Engineer: A phenylalanine on a helix marks this site on the target, a histidine phosphatase family protein from Erysipelotrichaceae.

The target is: MRKKLFLVRHGQTLFNQKHKIQGWCDSPLTPKGVAESKAVGQYFRNRQITFDKACCSTLLRTEETLKHISDLPYTRYEGLKEFGFGRLEGASTDLILSFGHDLLNTSYTQFGGEDPQKVQDRMEKTLNDIVHEDDAKTILIVAHGANLMNLLERIDPDHAKDAIRFINCVIYEVDYDGKNFTIVDSIVSHLAQIKE

The starting 87-residue minibinder is: MEKEITIKLNVADLLKEKPGSSNIQGEIYEDDDNQLIVMAKRLEDGSFKVGAFLDGEKIEEKILEAKDGSVTLTAELPIDVNVKKVE

This is the structural model for those sequences.
Amino acid sequence: MRKKLFLVRHGQTLFNQKHKIQGWCDSPLTPKGVAESKAVGQYFRNRQITFDKACCSTLLRTEETLKHISDLPYTRYEGLKEFGFGRLEGASTDLILSFGHDLLNTSYTQFGGEDPQKVQDRMEKTLNDIVHEDDAKTILIVAHGANLMNLLERIDPDHAKDAIRFINCVIYEVDYDGKNFTIVDSIVSHLAQIKE
Amino acid sequence: MEKEITIKLNVADLLKEKPGSSNIQGEIYEDDDNQLIVMAKRLEDGSFKVGAFLDGEKIEEKILEAKDGSVTLTAELPIDVNVKKVE
Repeated sequence: MRKKLFLVRHGQTLFNQKHKIQGWCDSPLTPKGVAESKAVGQYFRNRQITFDKACCSTLLRTEETLKHISDLPYTRYEGLKEFGFGRLEGASTDLILSFGHDLLNTSYTQFGGEDPQKVQDRMEKTLNDIVHEDDAKTILIVAHGANLMNLLERIDPDHAKDAIRFINCVIYEVDYDGKNFTIVDSIVSHLAQIKE
Repeated sequence: MEKEITIKLNVADLLKEKPGSSNIQGEIYEDDDNQLIVMAKRLEDGSFKVGAFLDGEKIEEKILEAKDGSVTLTAELPIDVNVKKVE
């Protein structure tokens, strides 16, 4: 069964703005994050894209983003949670950037967080559950930066290396042909007019 | 109160890996109000980048060589703390 998925990273949050590590901890959307989320909704309306189903993670920033995109009923999935950083949550992102951390290969289990393999496994399992649990054909999914990067690398590594990364409210268009997921596009054009 | 802290971080597991690996080794020290994170990564040349982060902000960073499977970092403390290692 063929399906089309639109995977969206949540809008800017306070911890994004303050450069704090944000995995399983949470912070509110900024006014810019709200504007980004609304711009995602406008992008879909301008293209006459409608959804049969809406999904987000159990972290509030994805639910808040989704509510600015769509009025559909939605389901929260624990398997869509961000990469967990454990005791590093809330520390400066400089800790990651200074040490050249690679979110596809660096494990945080020593700090009570996750390793990349576990994130890839749970994201892929959850994505497969979403596409097989009903007859929905066009699906909106709001998730996170690191977990979407890990998912895309797992499902379509050839196209994942060209995907736009680390942009709040980036849209990934993904096709499902009943067996394989293919990354079709990374979309940021809707964000061009968003003020700081 | 202490104006410096010295941390000996075991990096034996990183020594078993190829230099430049994306693996890291860290330890966390806490008291009621403060958290100190010490972290090491092995560089391409075989030395170690070692940093200390107090309450989420970097207070020290050095390039060090391992001695007997460990690196030793001394950092000046901007505030008095009484932290102890977290398991």

Analyst: That is target Phe99, which, with Leu95, faces the binder's strands. All structures and binding effects here are computed, not measured.

Engineer: What does Q25N+E57L do to the binder?

Analyst: It is predicted to weaken binding. On strand 2, the shorter Asn25 loses glutamine's hydrogen bond to target Gln110. On strand 5, Leu57 gives up a salt bridge to target Lys20. Either loss could matter.

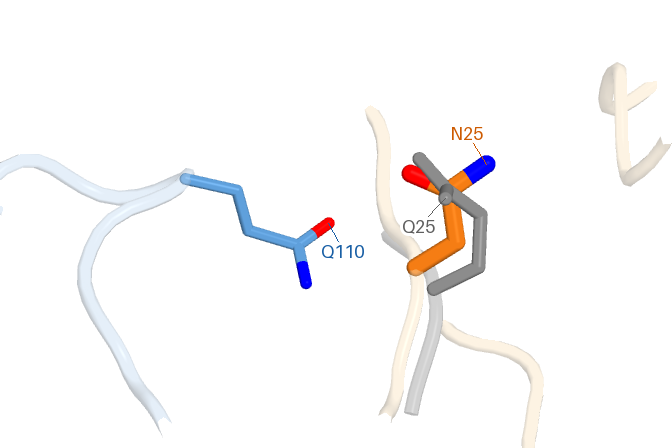
Q25N beside target Gln110, with the old side chain gray, the new orange and target residues blue. Here and below, any dashes link polar atoms that lie close in one sampled model; the discussion ignores those that don't recur across predictions.

Engineer: And S22N+E61A?

Analyst: Predicted binding holds level. Loop residue 22 keeps its backbone bond to target Thr106 and adds hydrogen bonds to the Asp102 and Asn105 backbones, but contacts fade elsewhere. Binder Glu61 only grazes the target to begin with.

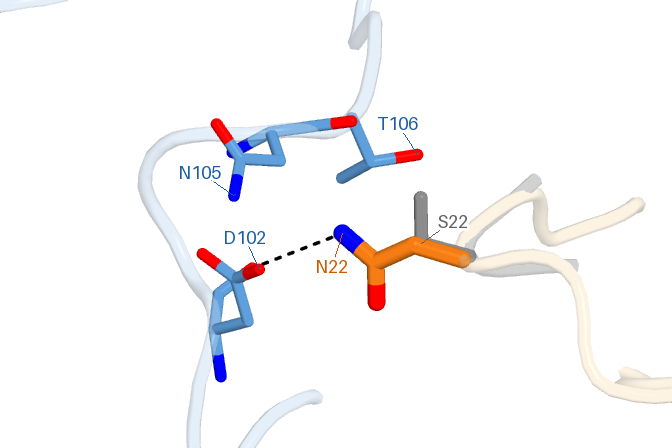
S22N with target Asp102, Asn105 and Thr106.

Engineer: What about A40E+K49A?

Analyst: That is expected to hurt. On strand 4, Ala49 still meets target Phe99 but lacks lysine's hydrogen bond to the Ser98 backbone. Glu40, on strand 3, adds a charge with no steady target partner.

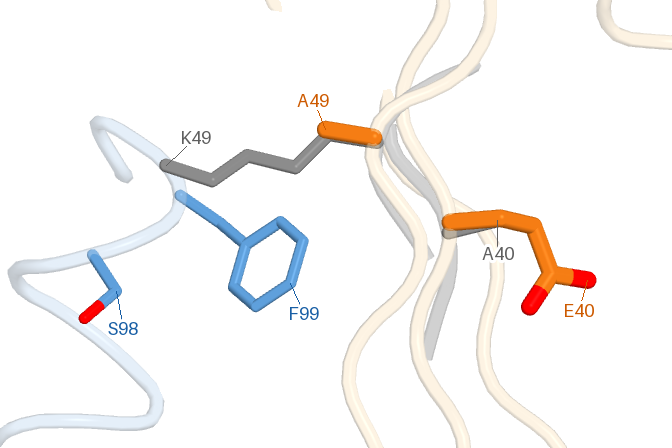
A40E+K49A with target Ser98 and Phe99.

Engineer: How does D13K+S22K fare?

Analyst: It is computed to be neutral. Lys22 keeps the backbone bond and rests against target Asp102 and Asn105, while binder Gln25 loses its hydrogen bond. Helix position 13 stays off the interface.

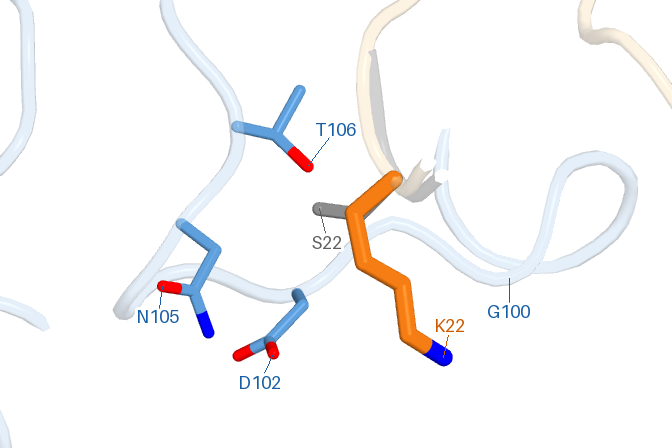
S22K near target Asp102, Asn105 and Thr106.

Engineer: K49W+E61N?

Analyst: The pair is predicted to diminish binding. Trp49 lies against target Ser98 and Phe99 but, like alanine, loses the hydrogen bond, suggesting that bulk cannot replace it. Asn61 makes no lasting contact.

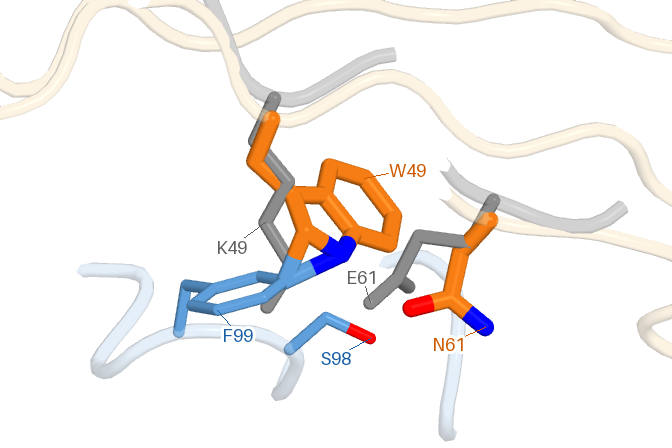
K49W+E61N with target Ser98 and Phe99.

Engineer: What comes of I24Q+I37W?

Analyst: It is expected to hurt badly, and the binder cannot be placed reliably. In the incumbent, loop Ile24 touches target His101, Thr106 and Phe111, while Ile37 on strand 3 meets target Leu88 and Leu95. Polarity at the first or bulk at the second may spoil that packing.

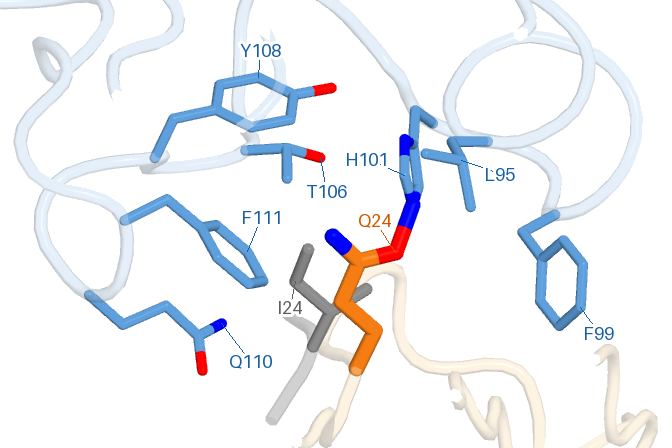
I24Q among target residues including His101, Thr106 and Phe111.

Engineer: And I5V+S22N?

Analyst: This is predicted to strengthen binding and becomes the incumbent. Asn22 reaches further than serine, hydrogen bonding to target Asp102, and binder Ile24 gains contact with target Phe99. Val5, on strand 1, is off the interface. Since S22N is neutral alongside E61A, neither change earns sole credit.

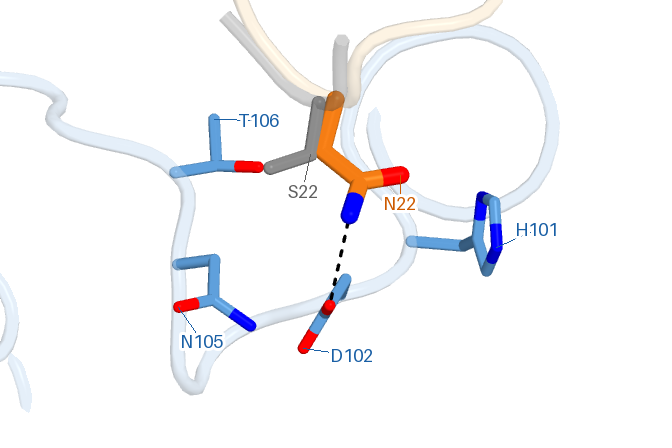
S22N with target His101, Asp102, Asn105 and Thr106.

Engineer: From there, K49E+F53G?

Analyst: It is computed to be strongly unfavorable. Glu49 cannot donate lysine's hydrogen bond to target Ser98, and Gly53 removes the ring covering target Leu95 and Phe99. Both strand 4 positions nearly lose touch.

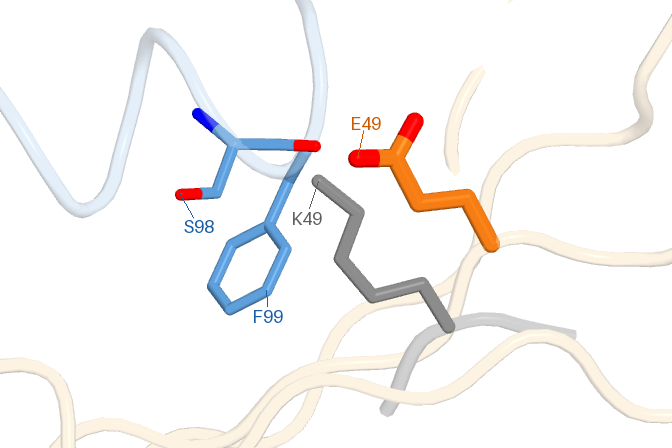
K49E beside target Ser98 and Phe99.

Engineer: What about N23H+Q35R?

Analyst: Binding is predicted to weaken. On strand 3, Arg35 keeps glutamine's bond to the backbone of target Arg87 but brings two positive charges together, a possible cost. Loop position 23 only skims the target either way.

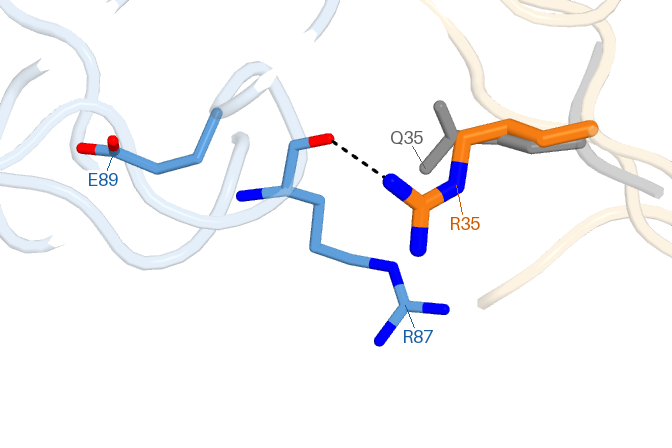
Q35R with target Arg87 and Glu89.

Engineer: Q25E+G56D?

Analyst: That design is expected to hurt. Loop residue Asp56 gains a salt bridge to target Lys20 and, like glycine, bonds to the Ser92 backbone. However, binder positions 25 and 26 both lose hydrogen bonds to target Gln110, which may outweigh the gain.

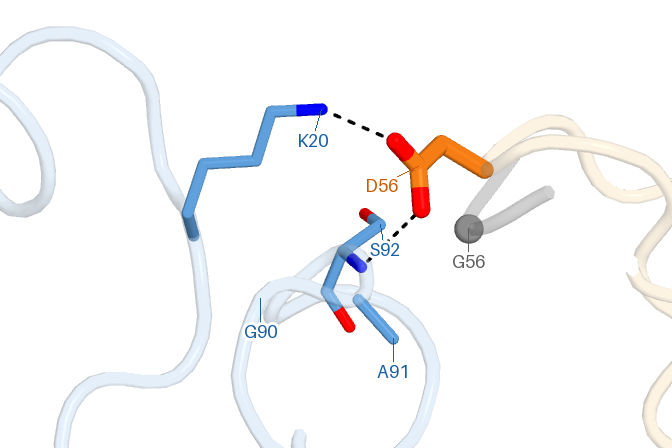
G56D with target Lys20, Ala91 and Ser92.

Engineer: And G56D+I59V?

Analyst: No real difference is predicted. Asp56 forms the same salt bridge, and Val59 on strand 5 has no steady target contact. The bridge apparently offers little net gain here.

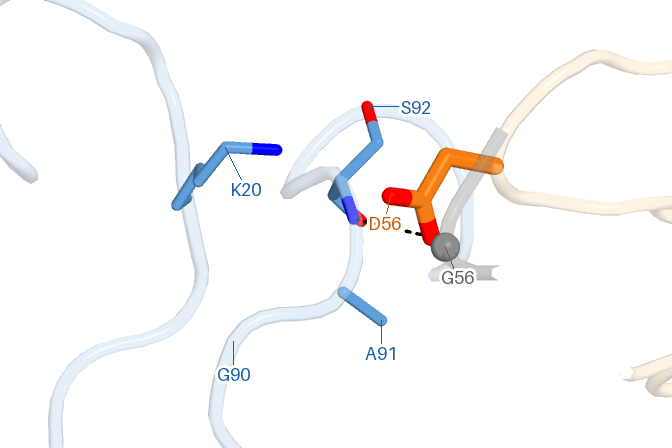
G56D near target Lys20, Gly90, Ala91 and Ser92.

Engineer: How about G26Q+Q35D?

Analyst: It is predicted to diminish binding sharply. Gln26 contacts target Gln110 and Phe111, and Asp35 pairs with target Arg87, but these replace two bonds involving backbone atoms. Binder Asn22 also lets go of target Asp102 and Thr106. Perhaps a side chain at 26 displaces the neighboring loop.

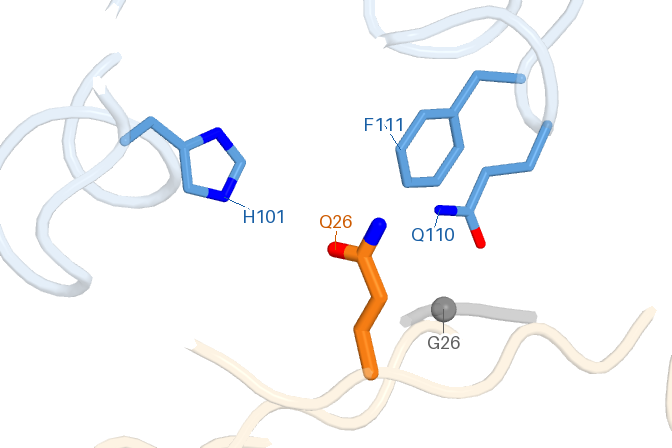
G26Q with target His101, Gln110 and Phe111.

Engineer: What does I24V+E61K do?

Analyst: It is computed to be very unfavorable. Val24 retains the backbone bond to target Gln110 but loses isoleucine's packing against Phe99, Thr106 and Tyr108, so reach probably matters. Lys61 finds no partner, and binder Gln25 and Gln35 lose hydrogen bonds.

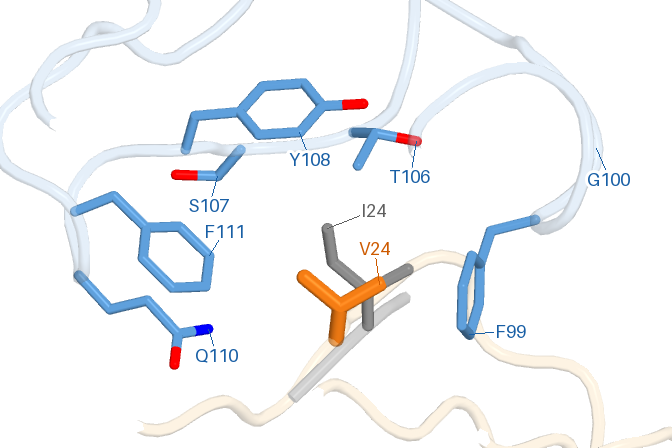
I24V among target residues including Phe99, Thr106, Tyr108 and Gln110.

Engineer: K49R+G56L?

Analyst: Binding is predicted to weaken greatly. The incumbent's bonds from Lys49 to target Ser98 and from Gly56 to target Ser92 are at stake, but without a dependable model of the complex, the cause is unclear.

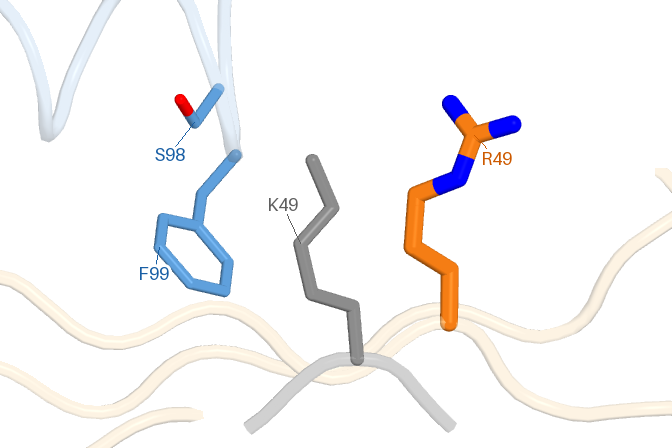
K49R laid onto the earlier design's pose, beside target Ser98 and Phe99.

Engineer: And G51V+G56D?

Analyst: This is predicted to boost binding, and both changes carry forward. On strand 4, Val51 presses against target Phe99, which glycine hardly reaches. Asp56 again engages target Lys20 and Ser92, and binder Lys58 gains a bond to target Ser98. Because earlier G56D designs bring no gain, valine's hydrophobic contact plausibly contributes, alone or together with aspartate.

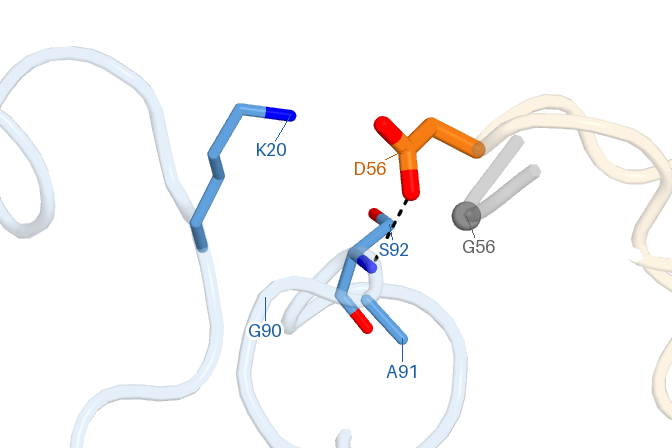
G56D beside target Lys20, Ala91 and Ser92.

Engineer: What about N22H+D56P?

Analyst: It is expected to hurt severely. His22 bonds to target Asp102 but loses the bonds to Asn105 and Thr106. Pro56, with neither a charge nor a backbone NH, forfeits the links to target Lys20 and Ser92.

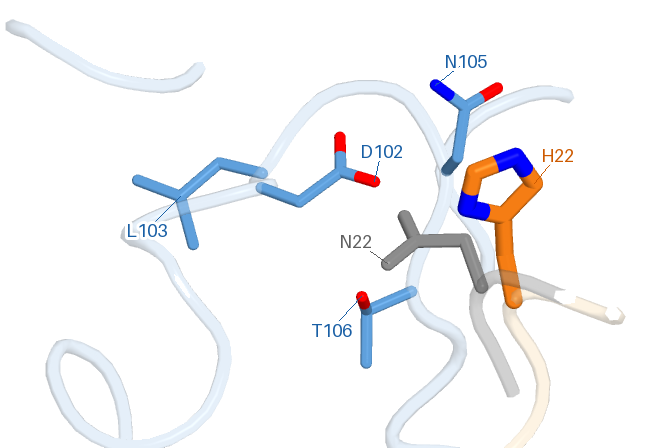
N22H with target Asp102, Leu103, Asn105 and Thr106.

Engineer: A12S+Q35R?

Analyst: Predicted binding is essentially unchanged. Arg35 bonds to the backbone of target Arg87, a residue the incumbent's glutamine only brushes, and helix position 12 stays off the interface. Arginine at 35 thus seems tolerable in this setting.

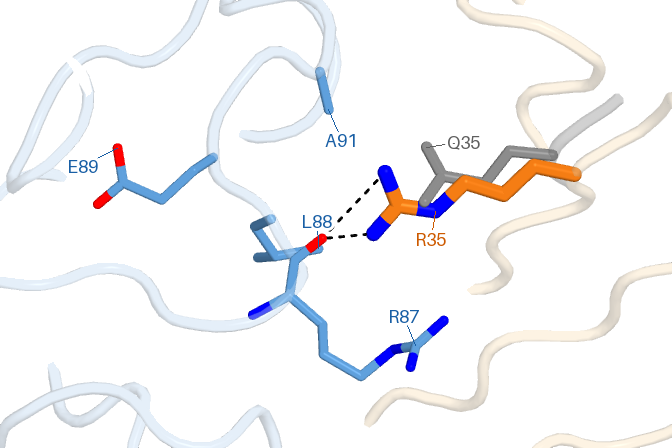
Q35R with target Arg87, Leu88, Glu89 and Ala91.

Engineer: How does G26N+M39L fare?

Analyst: It is computed to be highly unfavorable, with no trustworthy placement. In the incumbent, Gly26 makes a backbone bond to target Gln110, and Met39 on strand 3 lies against target Leu95 and Phe99. Crowding at 26 or branching at 39 could be responsible.

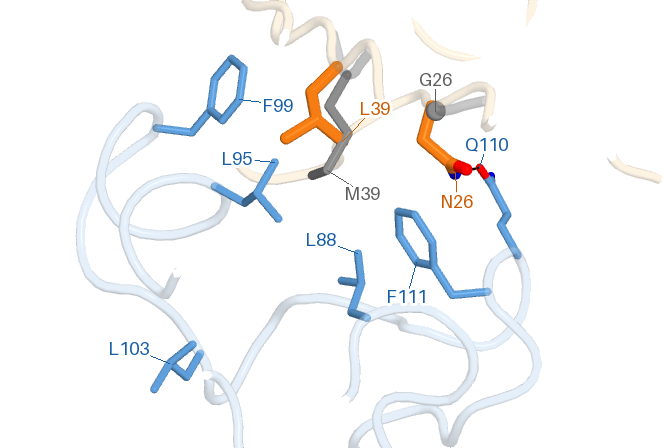
G26N+M39L with target residues including Leu95, Phe99 and Gln110.

Engineer: Which design comes out best?

Analyst: I5V+S22N+G51V+G56D, which is predicted to strengthen binding greatly over the start, with a confidently modelled interface.

Its sequence is: MEKEVTIKLNVADLLKEKPGSNNIQGEIYEDDDNQLIVMAKRLEDGSFKVVAFLDDEKIEEKILEAKDGSVTLTAELPIDVNVKKVE

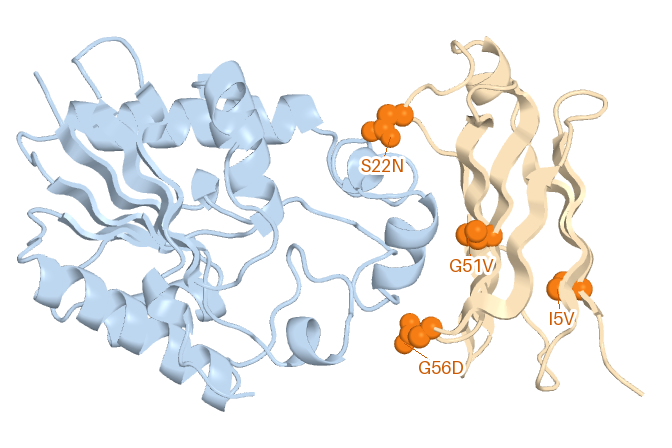
The final complex, with the target pale blue, the binder pale orange and side chains that differ from the start as orange spheres.

Engineer: So what does this target want from a binder?

Analyst: The predictions favor a hydrophobic face over target Leu88, Leu95 and Phe99, supplied by binder Ile37, Met39, Val51 and Phe53, with Ile24 reaching target Leu103, Thr106 and Tyr108.

Around it they favor polar groups of suitable length: binder Asn22 for the target backbone at Asp102 and Asn105, Gln25 for target Gln110, Lys49 for the backbone of target Ser98, and Asp56 for target Lys20 and Ser92.

Changes come in pairs, so individual roles remain inferences. Still, the predictions favor keeping binder Gly26 and Lys49, and avoiding a smaller or polar residue at 24, loss of the ring at 53, and leucine or proline at 56. They also caution against adding contacts at the expense of existing hydrogen bonds.